Client: The target is a bacterial FAD synthase middle domain-containing protein, possibly just one domain of it: MYIFPGVPEIFRQKFDAIKERFREQPYHLRSVFVRIGEGTLADFLNDLLKNYPLLLLGSYPEFSNPDYKVKVTLESKDGGYLERALTELVARLPRDAVVRIE

The starting binder is a nanobody: QVQLQESGGGLVQPGGSLRLSCAASGSNVRIYGMGWYRQVPGKERELVATIDDAGGPIFADSARGRFTISRGNAKNTVYLQMNNLKPEDTAVYYCWSLSYDDRYRITWGQGTQVTVSS

Structure prediction before any mutation:
């Protein structure tokens, strides 16, 4: 781990080198399109975050597309971590909830 | 695509054991997870256990402590060891996989009947 002195207060100025190293690591993104509503989905997503607390997770309702109700996004700089989180989410969702994965 | 072939179902007395096997086949396919679901007639198919490509298992509460899931060395076969079986475990057991070739795919096996009866 690469840390500048006084990390919280000087992070902005002293961390340019750290930010460049993190900028060279792409975020990986996967999208899961589901036909169940946000109310039903929320428990699954909360449970997923318990096992994958570093996961960046988004939930985006779709009002104008008849094919799916919610787009779930999973993001991480660690590709293997992301793929394991994706696998767990898909495994736990109800049988016919997933429309597609991108 | 992947194709799944299940085996190991059957009739067993309460307290008995069964081992289910599922073999995956396909070319140019990466398998991210495999596992087992079960379905009682008239009810929704439910998770029993899955295992990812790093060997991380997930169990439903009903299976925890009684069932073990594992993958073969080549990671194309999944095994479900079911111990201390109860009548409520009676169901059709379906193999499941999450895989990728040119897209992510969810694939189901044909199912194998497990019956726990005196």
């Amino acid at each position: 781990m690469y840390i500048f002195p006084g990390v919280p207060e000087i992070f902005r100025q002293k961390f340019d080198a750290i930010k460049e190293r993190f900028r060279e690591q792409p975020y990986h993104l996967r999208s899961v399109f589901v036909r169940i509503g946000e109310g039903t989905l929320a428990d699954f997503l909360n449970d997923l975050l318990k096992n994958y607390p570093l996961l960046l997770l988004g939930s985006y309702p779709e009002f104008s597309n008849p094919d799916y109700k919610v787009k779930v996004t999973l993001e991480s700089k660690d590709g293997g971590y992301l793929e394991r989180a994706l696998t767990e989410l898909v495994a736990r969702l109800p049988r016919d909830a997933v429309v597609r994965i991108e | 695509q992947v194709q799944l072939q299940e085996s190991g179902g059957g009739l067993v007395q309460p307290g008995g054991s069964l081992r289910l096997s599922c073999a995956a086949s396909g070319s140019n396919v990466r398998i991210y997870g495999m596992g087992w679901y079960r379905q009682v007639p008239g009810k929704e198919r439910e998770l029993v256990a899955t295992i990812d490509d790093a060997g991380g298992p997930i169990f439903a509460d009903s299976a925890r402590g009684r069932f073990t899931i594992s993958r073969g060395n080549a990671k194309n076969t999944v095994y479900l060891q079911m111990n201390n079986l109860k009548p409520e475990d009676t169901a059709v057991y379906y193999c499941w996989s999450l895989s990728y070739d040119d897209r992510y795919r969810i694939t189901w096996g044909q199912g194998t009947q497990v019956t726990v009866s005196s």

Where do they meet?

Consultant: Mainly along the target helix spanning Glu83 to Arg92, with strand residues Arg30 and Ile101 and loop residues Arg95 and Val98 alongside. The binder's CDR1 and CDR2 touch the helix, CDR3 reaches from helix to strands, and framework Tyr37 hydrogen-bonds to the backbone of target Ala91. Numbering is sequential along each chain, with no antibody scheme. However plausible, these structures and binding effects are computed, not measured.

Client: Would G33Y, D52Q and Y104F likely compromise the binder's hold on the target?

Consultant: Yes, severely, according to the prediction. Binder Gly33 grazes target Thr87, and binder Asp52 rests against target Arg84. Binder Tyr104 hydrogen-bonds to target Arg30 and Glu83, which phenylalanine's side chain cannot do. The variant has no reliable placement, so crowding at 33 and the lost hydroxyl are only candidate causes. The start remains the working design.

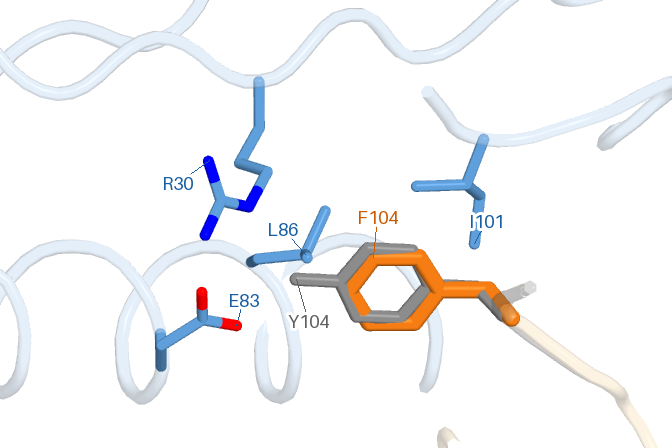
Y104F overlaid on the earlier pose, with the old side chain gray, the new one orange, and target Arg30, Glu83, Leu86 and Ile101 blue. The close-ups each come from a single predicted structure, whose polar contacts are dashed; the description keeps to bonds found in a majority of the models.

Client: Do G33S, W96Y and Y104D improve binding, or are they a liability?

Consultant: They're a major predicted liability and are dropped. Binder Trp96 covers target Val90 and Ala91, while Tyr104 also lies against target Leu86 and Ile101. No dependable pose emerges, but the edits plausibly shrink that nonpolar cover and put a negative charge near target Glu83.

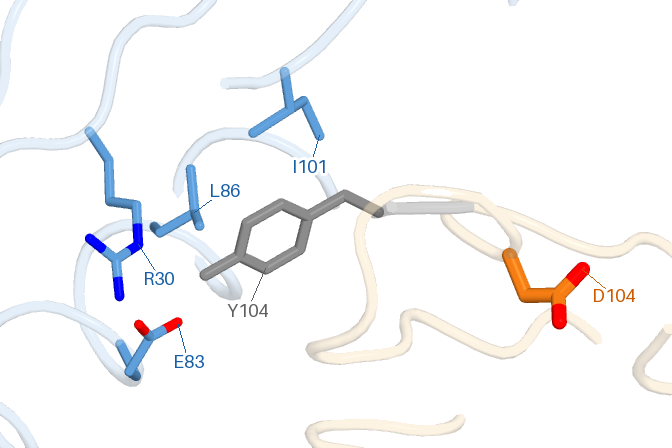
Y104D overlaid on the earlier pose, beside target Arg30, Glu83, Leu86 and Ile101.

Client: Would the Y32N, T50F, W96L variant be preferred over the working design?

Consultant: No, the working design is expected to bind far better. Its Tyr32 touches target Glu83, and its Thr50 and Trp96 both meet target Ala91. Removing two aromatic side chains while adding one at 50 may spoil the fit, though the new contacts are uncertain.

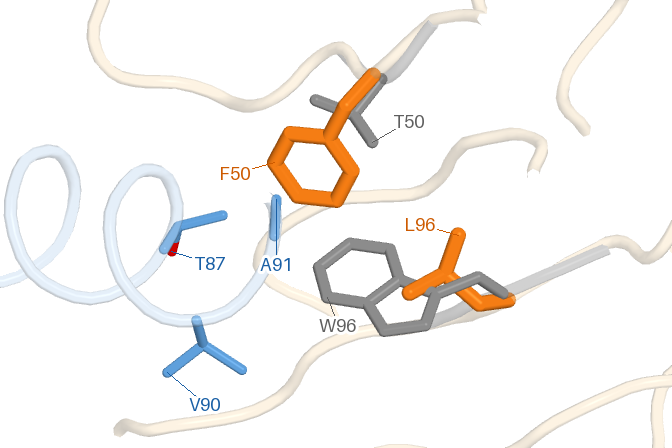
W96L and T50F overlaid on the earlier pose, near target Thr87, Val90 and Ala91.

Client: Would G56K and I106Q likely weaken the hold?

Consultant: Unlikely; the hold is predicted to tighten. Binder Gly56 has no stable partner, whereas Lys56 forms a salt bridge with target Glu88. Binder Gln106 keeps isoleucine's contact with target Val90 but gives up Val98, and binder Trp96 loses target Val90. The charge pair may outweigh the lost packing, although neither edit is tested alone. Both enter the working design.

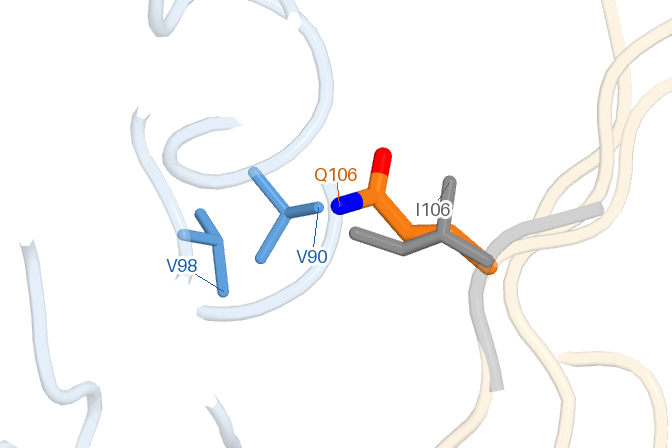
I106Q with target Val90 and Val98.

Client: Are D52N, Y104F and Q106I an improvement or a liability?

Consultant: A large predicted liability, so none is kept. The binder loses a negative charge beside target Arg84 and the hydroxyl suited to target Arg30 and Glu83. Isoleucine could regain target Val98, but without a trustworthy pose, the contacts cannot show which edit does the harm.

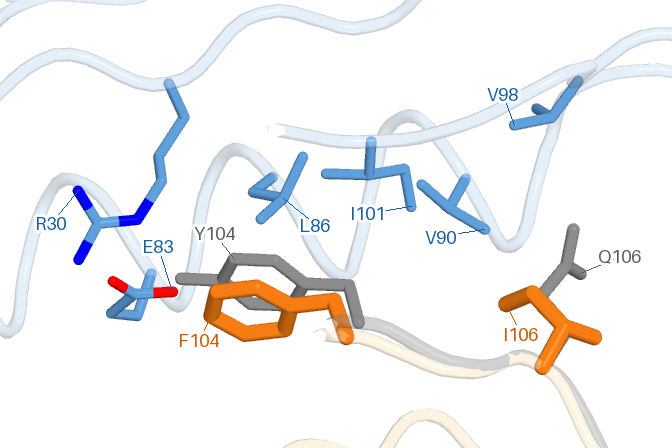
Y104F and Q106I overlaid on the earlier pose, with target Arg30, Glu83, Leu86, Val90, Val98 and Ile101.

Client: Would a design with Y32R and W96F be preferred for engaging the target?

Consultant: No, the working design is modelled to bind far better. Its Tyr32 sits against target Glu83 and its Trp96 against target Ala91. Arginine might seem a natural partner for glutamate, but no convincing pose supports that pairing, and the smaller ring at 96 may cover the helix less well.

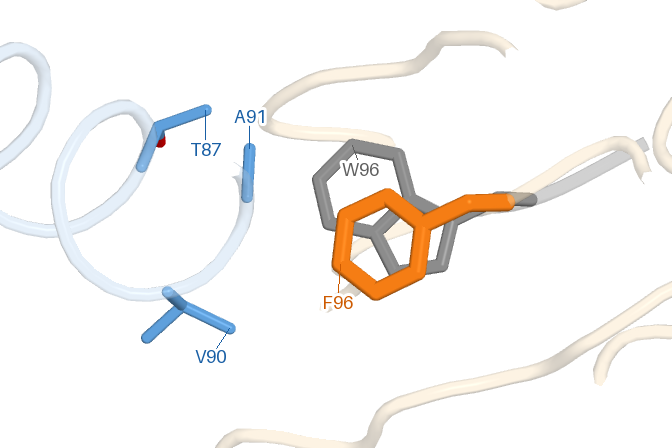
W96F with target Thr87, Val90 and Ala91.

Client: Would L98N and Y104K likely compromise the hold?

Consultant: Yes, the predicted loss is large, and both are discarded. Binder Leu98 lies on target Thr87 and Val90, and Tyr104 spans target Arg30, Glu83, Leu86 and Ile101. The new arrangement is unresolved, but polar replacements probably suit the nonpolar part of this surface poorly, and lysine could repel target Arg30.

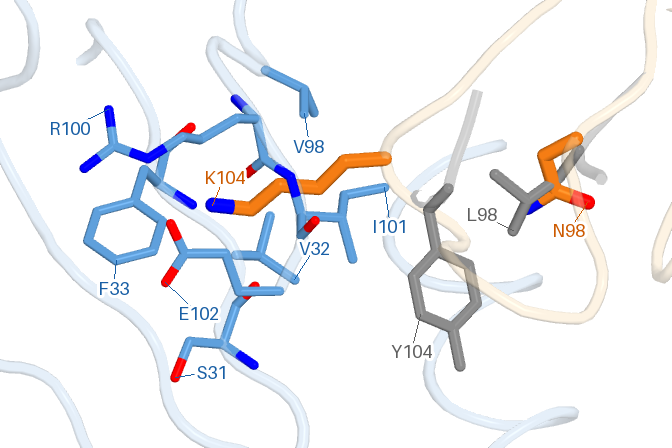
Y104K and L98N overlaid on the earlier pose, with target residues including Val32, Phe33, Val98 and Ile101.

Client: Do Y32H, A54E and I58E help binding or hinder it?

Consultant: They're predicted to hinder it greatly, leaving the working design unchanged. Binder Tyr32 meets target Glu83, Ala54 brushes target Arg84, and Ile58 leans on target Glu88. Glutamate at 54 could attract the arginine, but at 58 it would face another acid. That repulsion is conjecture, since the variant finds no clear position.

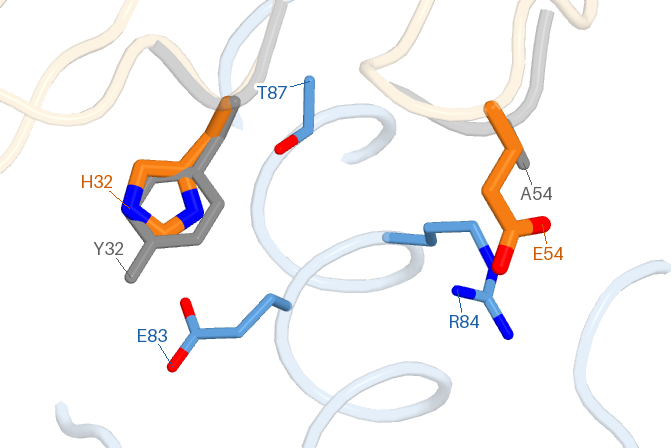
Y32H and A54E overlaid on the earlier pose, near target Glu83, Arg84 and Thr87.

Client: Would the K56Y, I58N, W96F variant be preferred over the working design?

Consultant: No, computed binding strongly favors the working design. Its Lys56 and Ile58 both engage target Glu88, by charge and packing respectively. Tyrosine cannot keep the salt bridge, and phenylalanine offers target Ala91 less surface than tryptophan. Either could matter, but the replacements cannot be placed reliably.

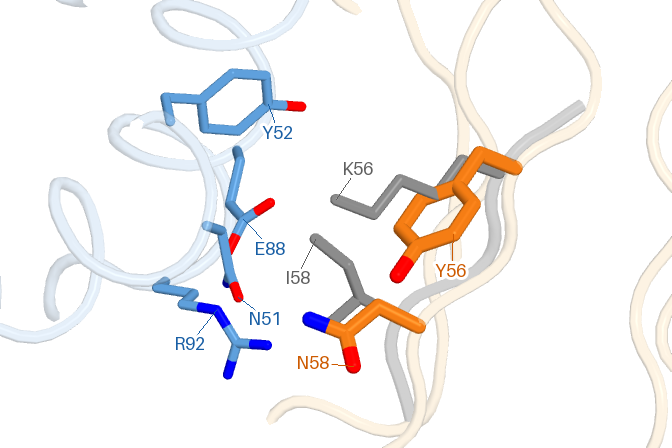
K56Y and I58N overlaid on the earlier pose, with target Asn51, Tyr52, Glu88 and Arg92.

Client: Would L98F, Y104F and Q106I likely loosen the hold?

Consultant: Unlikely; it is expected to tighten, and all three join the working design. Binder Phe98 keeps leucine's contacts with target Thr87 and Val90 and extends to Leu86 and Ile101. Binder Phe104 loses both hydrogen bonds and its contact with target Glu83, but still rests on target Arg30, Leu86 and Ile101. Binder Ile106 regains target Val98, and Trp96 regains target Val90.

The same edits at 104 and 106 fare badly alongside D52N, which suggests that gaining Phe98, keeping Asp52, or both make the difference.

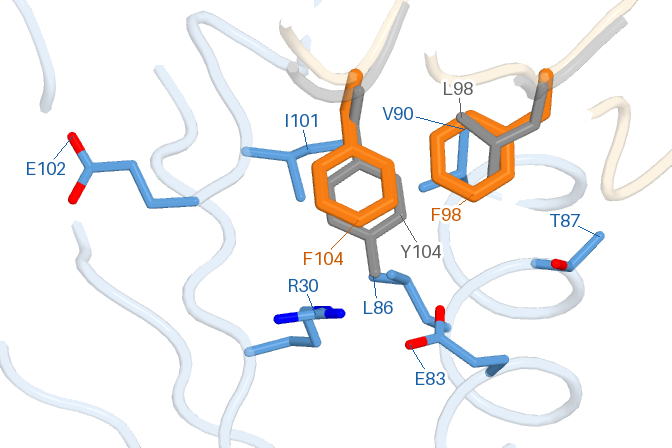
Y104F and L98F with target residues including Arg30, Leu86, Thr87, Val90 and Ile101.

Client: Do D52Q, D53W and F104Y improve binding, or are they a liability?

Consultant: They're a serious predicted liability and are set aside. Binder Asp52 contacts target Arg84, and Asp53 just reaches it. Tyrosine at 104 fits against target Arg30, Leu86 and Ile101 in earlier designs, so suspicion falls on the two lost acids or tryptophan's bulk. There is no firm pose to confirm this.

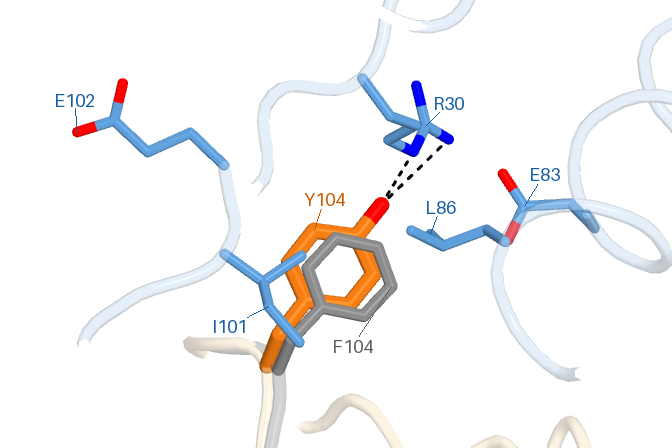
F104Y with target Arg30, Glu83, Leu86, Ile101 and Glu102.

Client: Would G33T, F98W and F104W make a preferable design?

Consultant: No, the working design is predicted to bind much better. Its two phenylalanines share target Leu86 and Ile101, and its Gly33 lies close to target Thr87. Enlarging all three may overfill that space, though the variant's geometry remains uncertain.

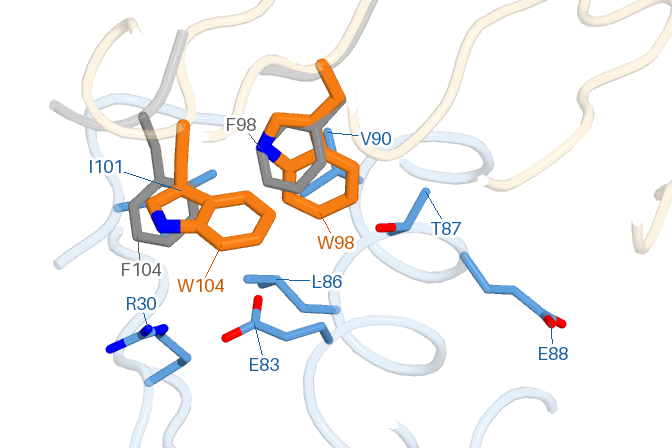
F104W and F98W overlaid on the earlier pose, with target residues including Arg30, Leu86, Thr87, Val90 and Ile101.

Client: Would D52W, I58T and W96F likely compromise the hold?

Consultant: Yes, the modelled hold weakens sharply, so the working design stands. A bulky ring replaces the acid beside target Arg84, while smaller side chains replace binder Ile58 on target Glu88 and Trp96 on target Val90 and Ala91. A shape mismatch along the helix is plausible, but no credible pose shows it.

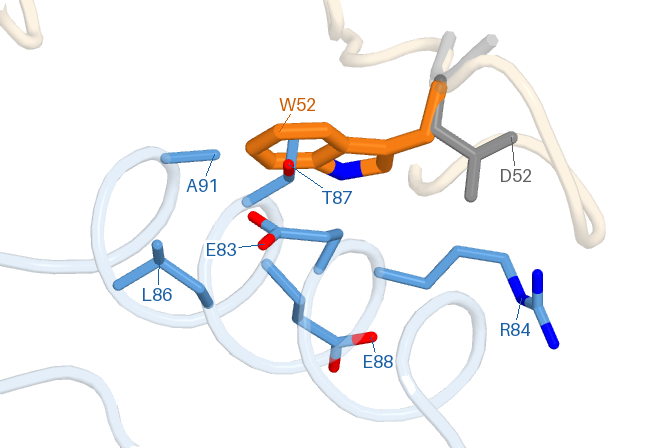
D52W overlaid on the earlier pose, with target residues including Glu83, Arg84, Thr87 and Glu88.

Client: Are Y32L, F104Y and I106Q a benefit to binding or a liability?

Consultant: A predicted benefit, and all three are carried forward. Binder Leu32 keeps tyrosine's contact with target Glu83. Binder Tyr104 recovers hydrogen bonds to target Arg30 and Glu83, plus packing on the latter, and the unedited binder Asp53 gains a salt bridge with target Arg84. Binder Gln106 retains target Val90 but loses Val98, and Trp96 again loses target Val90. The polar gains may outweigh those losses, but no single edit can take credit.

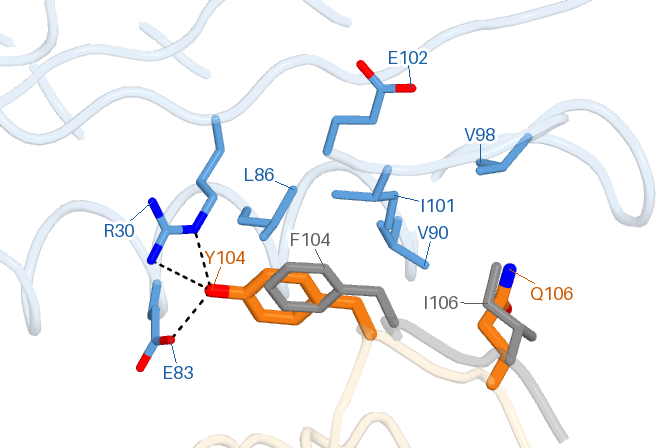
F104Y and I106Q with target residues including Arg30, Glu83, Val90 and Val98.

Client: Would the L32V, K56W, I58Y variant be preferred for engaging the target?

Consultant: No, the working design is expected to bind far better. Binder Val32 still touches target Glu83. Tyr58 keeps target Glu88 and adds packing and a hydrogen bond with target Arg92, while binder Leu47 picks up target Ala91 and Arg92. However, Trp56 trades the salt bridge to target Glu88 for packing on target Arg84. Binder Asp53 loses its own bridge and sits near the like-charged target Glu83. The extra contacts apparently cannot compensate for poorer charge pairing.

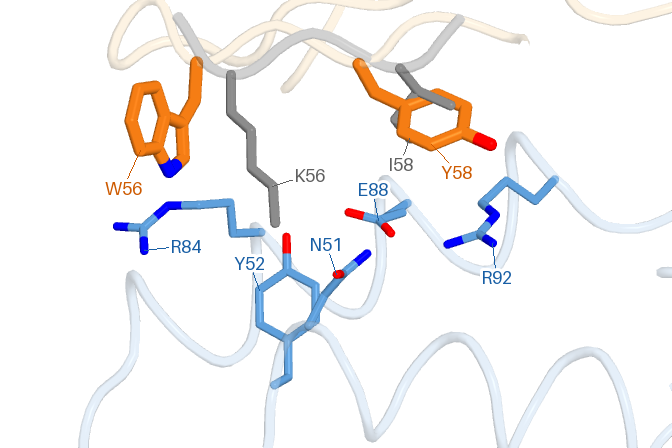
I58Y and K56W with target Asn51, Tyr52, Arg84, Glu88 and Arg92.

Client: Would L32D, D52T and I58L likely weaken the hold?

Consultant: Yes, by a wide predicted margin, so none is adopted. The binder gains an acid where Leu32 meets target Glu83, loses one beside target Arg84, and changes its branching against target Glu88. Both charge changes look unfavorable, although there is no settled pose to inspect.

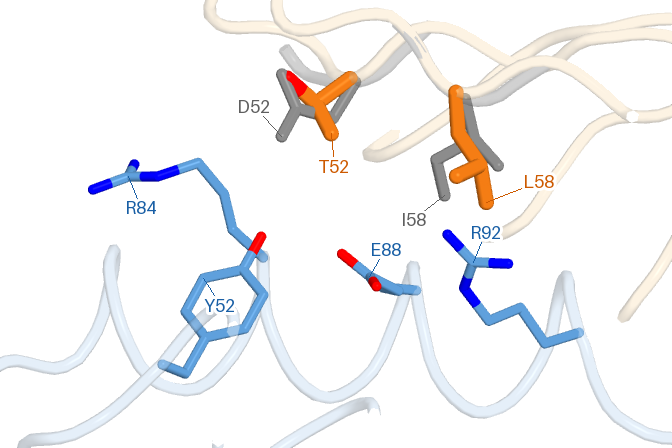
D52T and I58L overlaid on the earlier pose, with target Tyr52, Arg84, Glu88 and Arg92.

Client: Do the binder edits R30N, D53Y and K56Y improve binding, or are they a liability?

Consultant: They're a heavy predicted liability and are not kept. Three salt bridges disappear: those from the binder's own Arg30, Asp53 and Lys56 to target Glu83, Arg84 and Glu88, respectively. Asn30 and Tyr53 find no lasting partner, Tyr56 merely lies against target Arg84, and binder Tyr104 stops packing against target Glu83. Neutral side chains seem poor substitutes on this charged stretch.

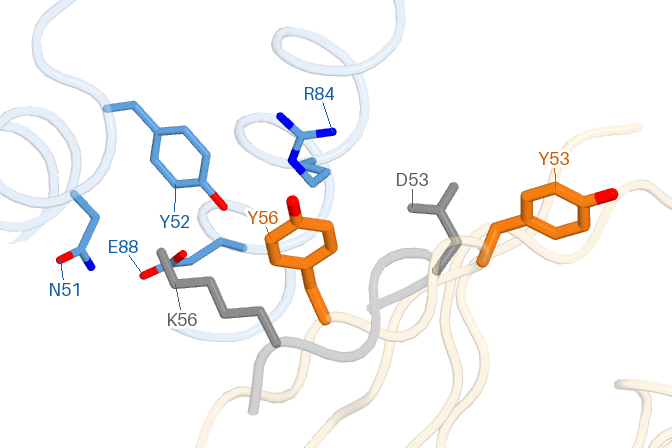
K56Y and D53Y with target Asn51, Tyr52, Arg84 and Glu88.

Client: Which design is best overall?

Consultant: The one differing from the start by Y32L, G56K, L98F and I106Q. It has a confidently modelled interface and is predicted to bind far better than the start: QVQLQESGGGLVQPGGSLRLSCAASGSNVRILGMGWYRQVPGKERELVATIDDAGKPIFADSARGRFTISRGNAKNTVYLQMNNLKPEDTAVYYCWSFSYDDRYRQTWGQGTQVTVSS

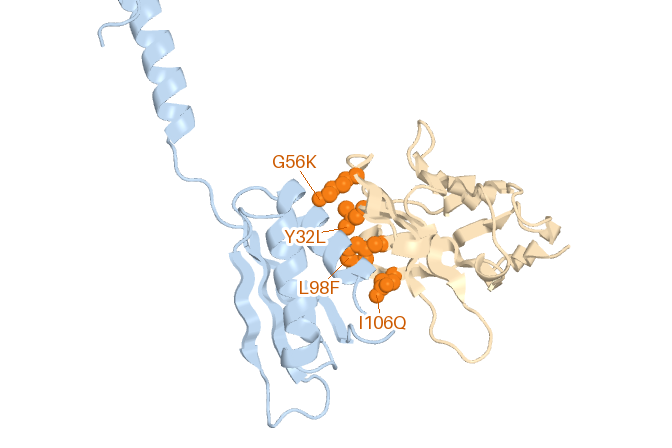
The whole final complex, with the target pale blue, the binder pale orange, and side chains that differ from the start as orange spheres.

Client: What does this target want from a binder?

Consultant: The predictions favor nonpolar packing bordered by complementary charges. In CDR3, that means phenylalanine at 98 over target Leu86, Thr87, Val90 and Ile101, tryptophan at 96 on target Ala91, and tyrosine or phenylalanine at 104, with tyrosine adding hydrogen bonds to target Arg30 and Glu83. Along the helix, they favor binder Arg30 opposite target Glu83, Asp52 and Asp53 beside target Arg84, and Lys56 and Ile58 at target Glu88. There is some latitude at binder position 32, for tyrosine or leucine, and at 106, for isoleucine or glutamine.

They disfavor trading salt bridges for aromatic bulk, placing acids beside the target's glutamates, and putting a charge at binder position 104. Every design replacing binder Gly33, Asp52, Ile58 or Trp96 also fares far worse, but those edits always come with others, so keeping each residue is a sensible precaution rather than a proven requirement.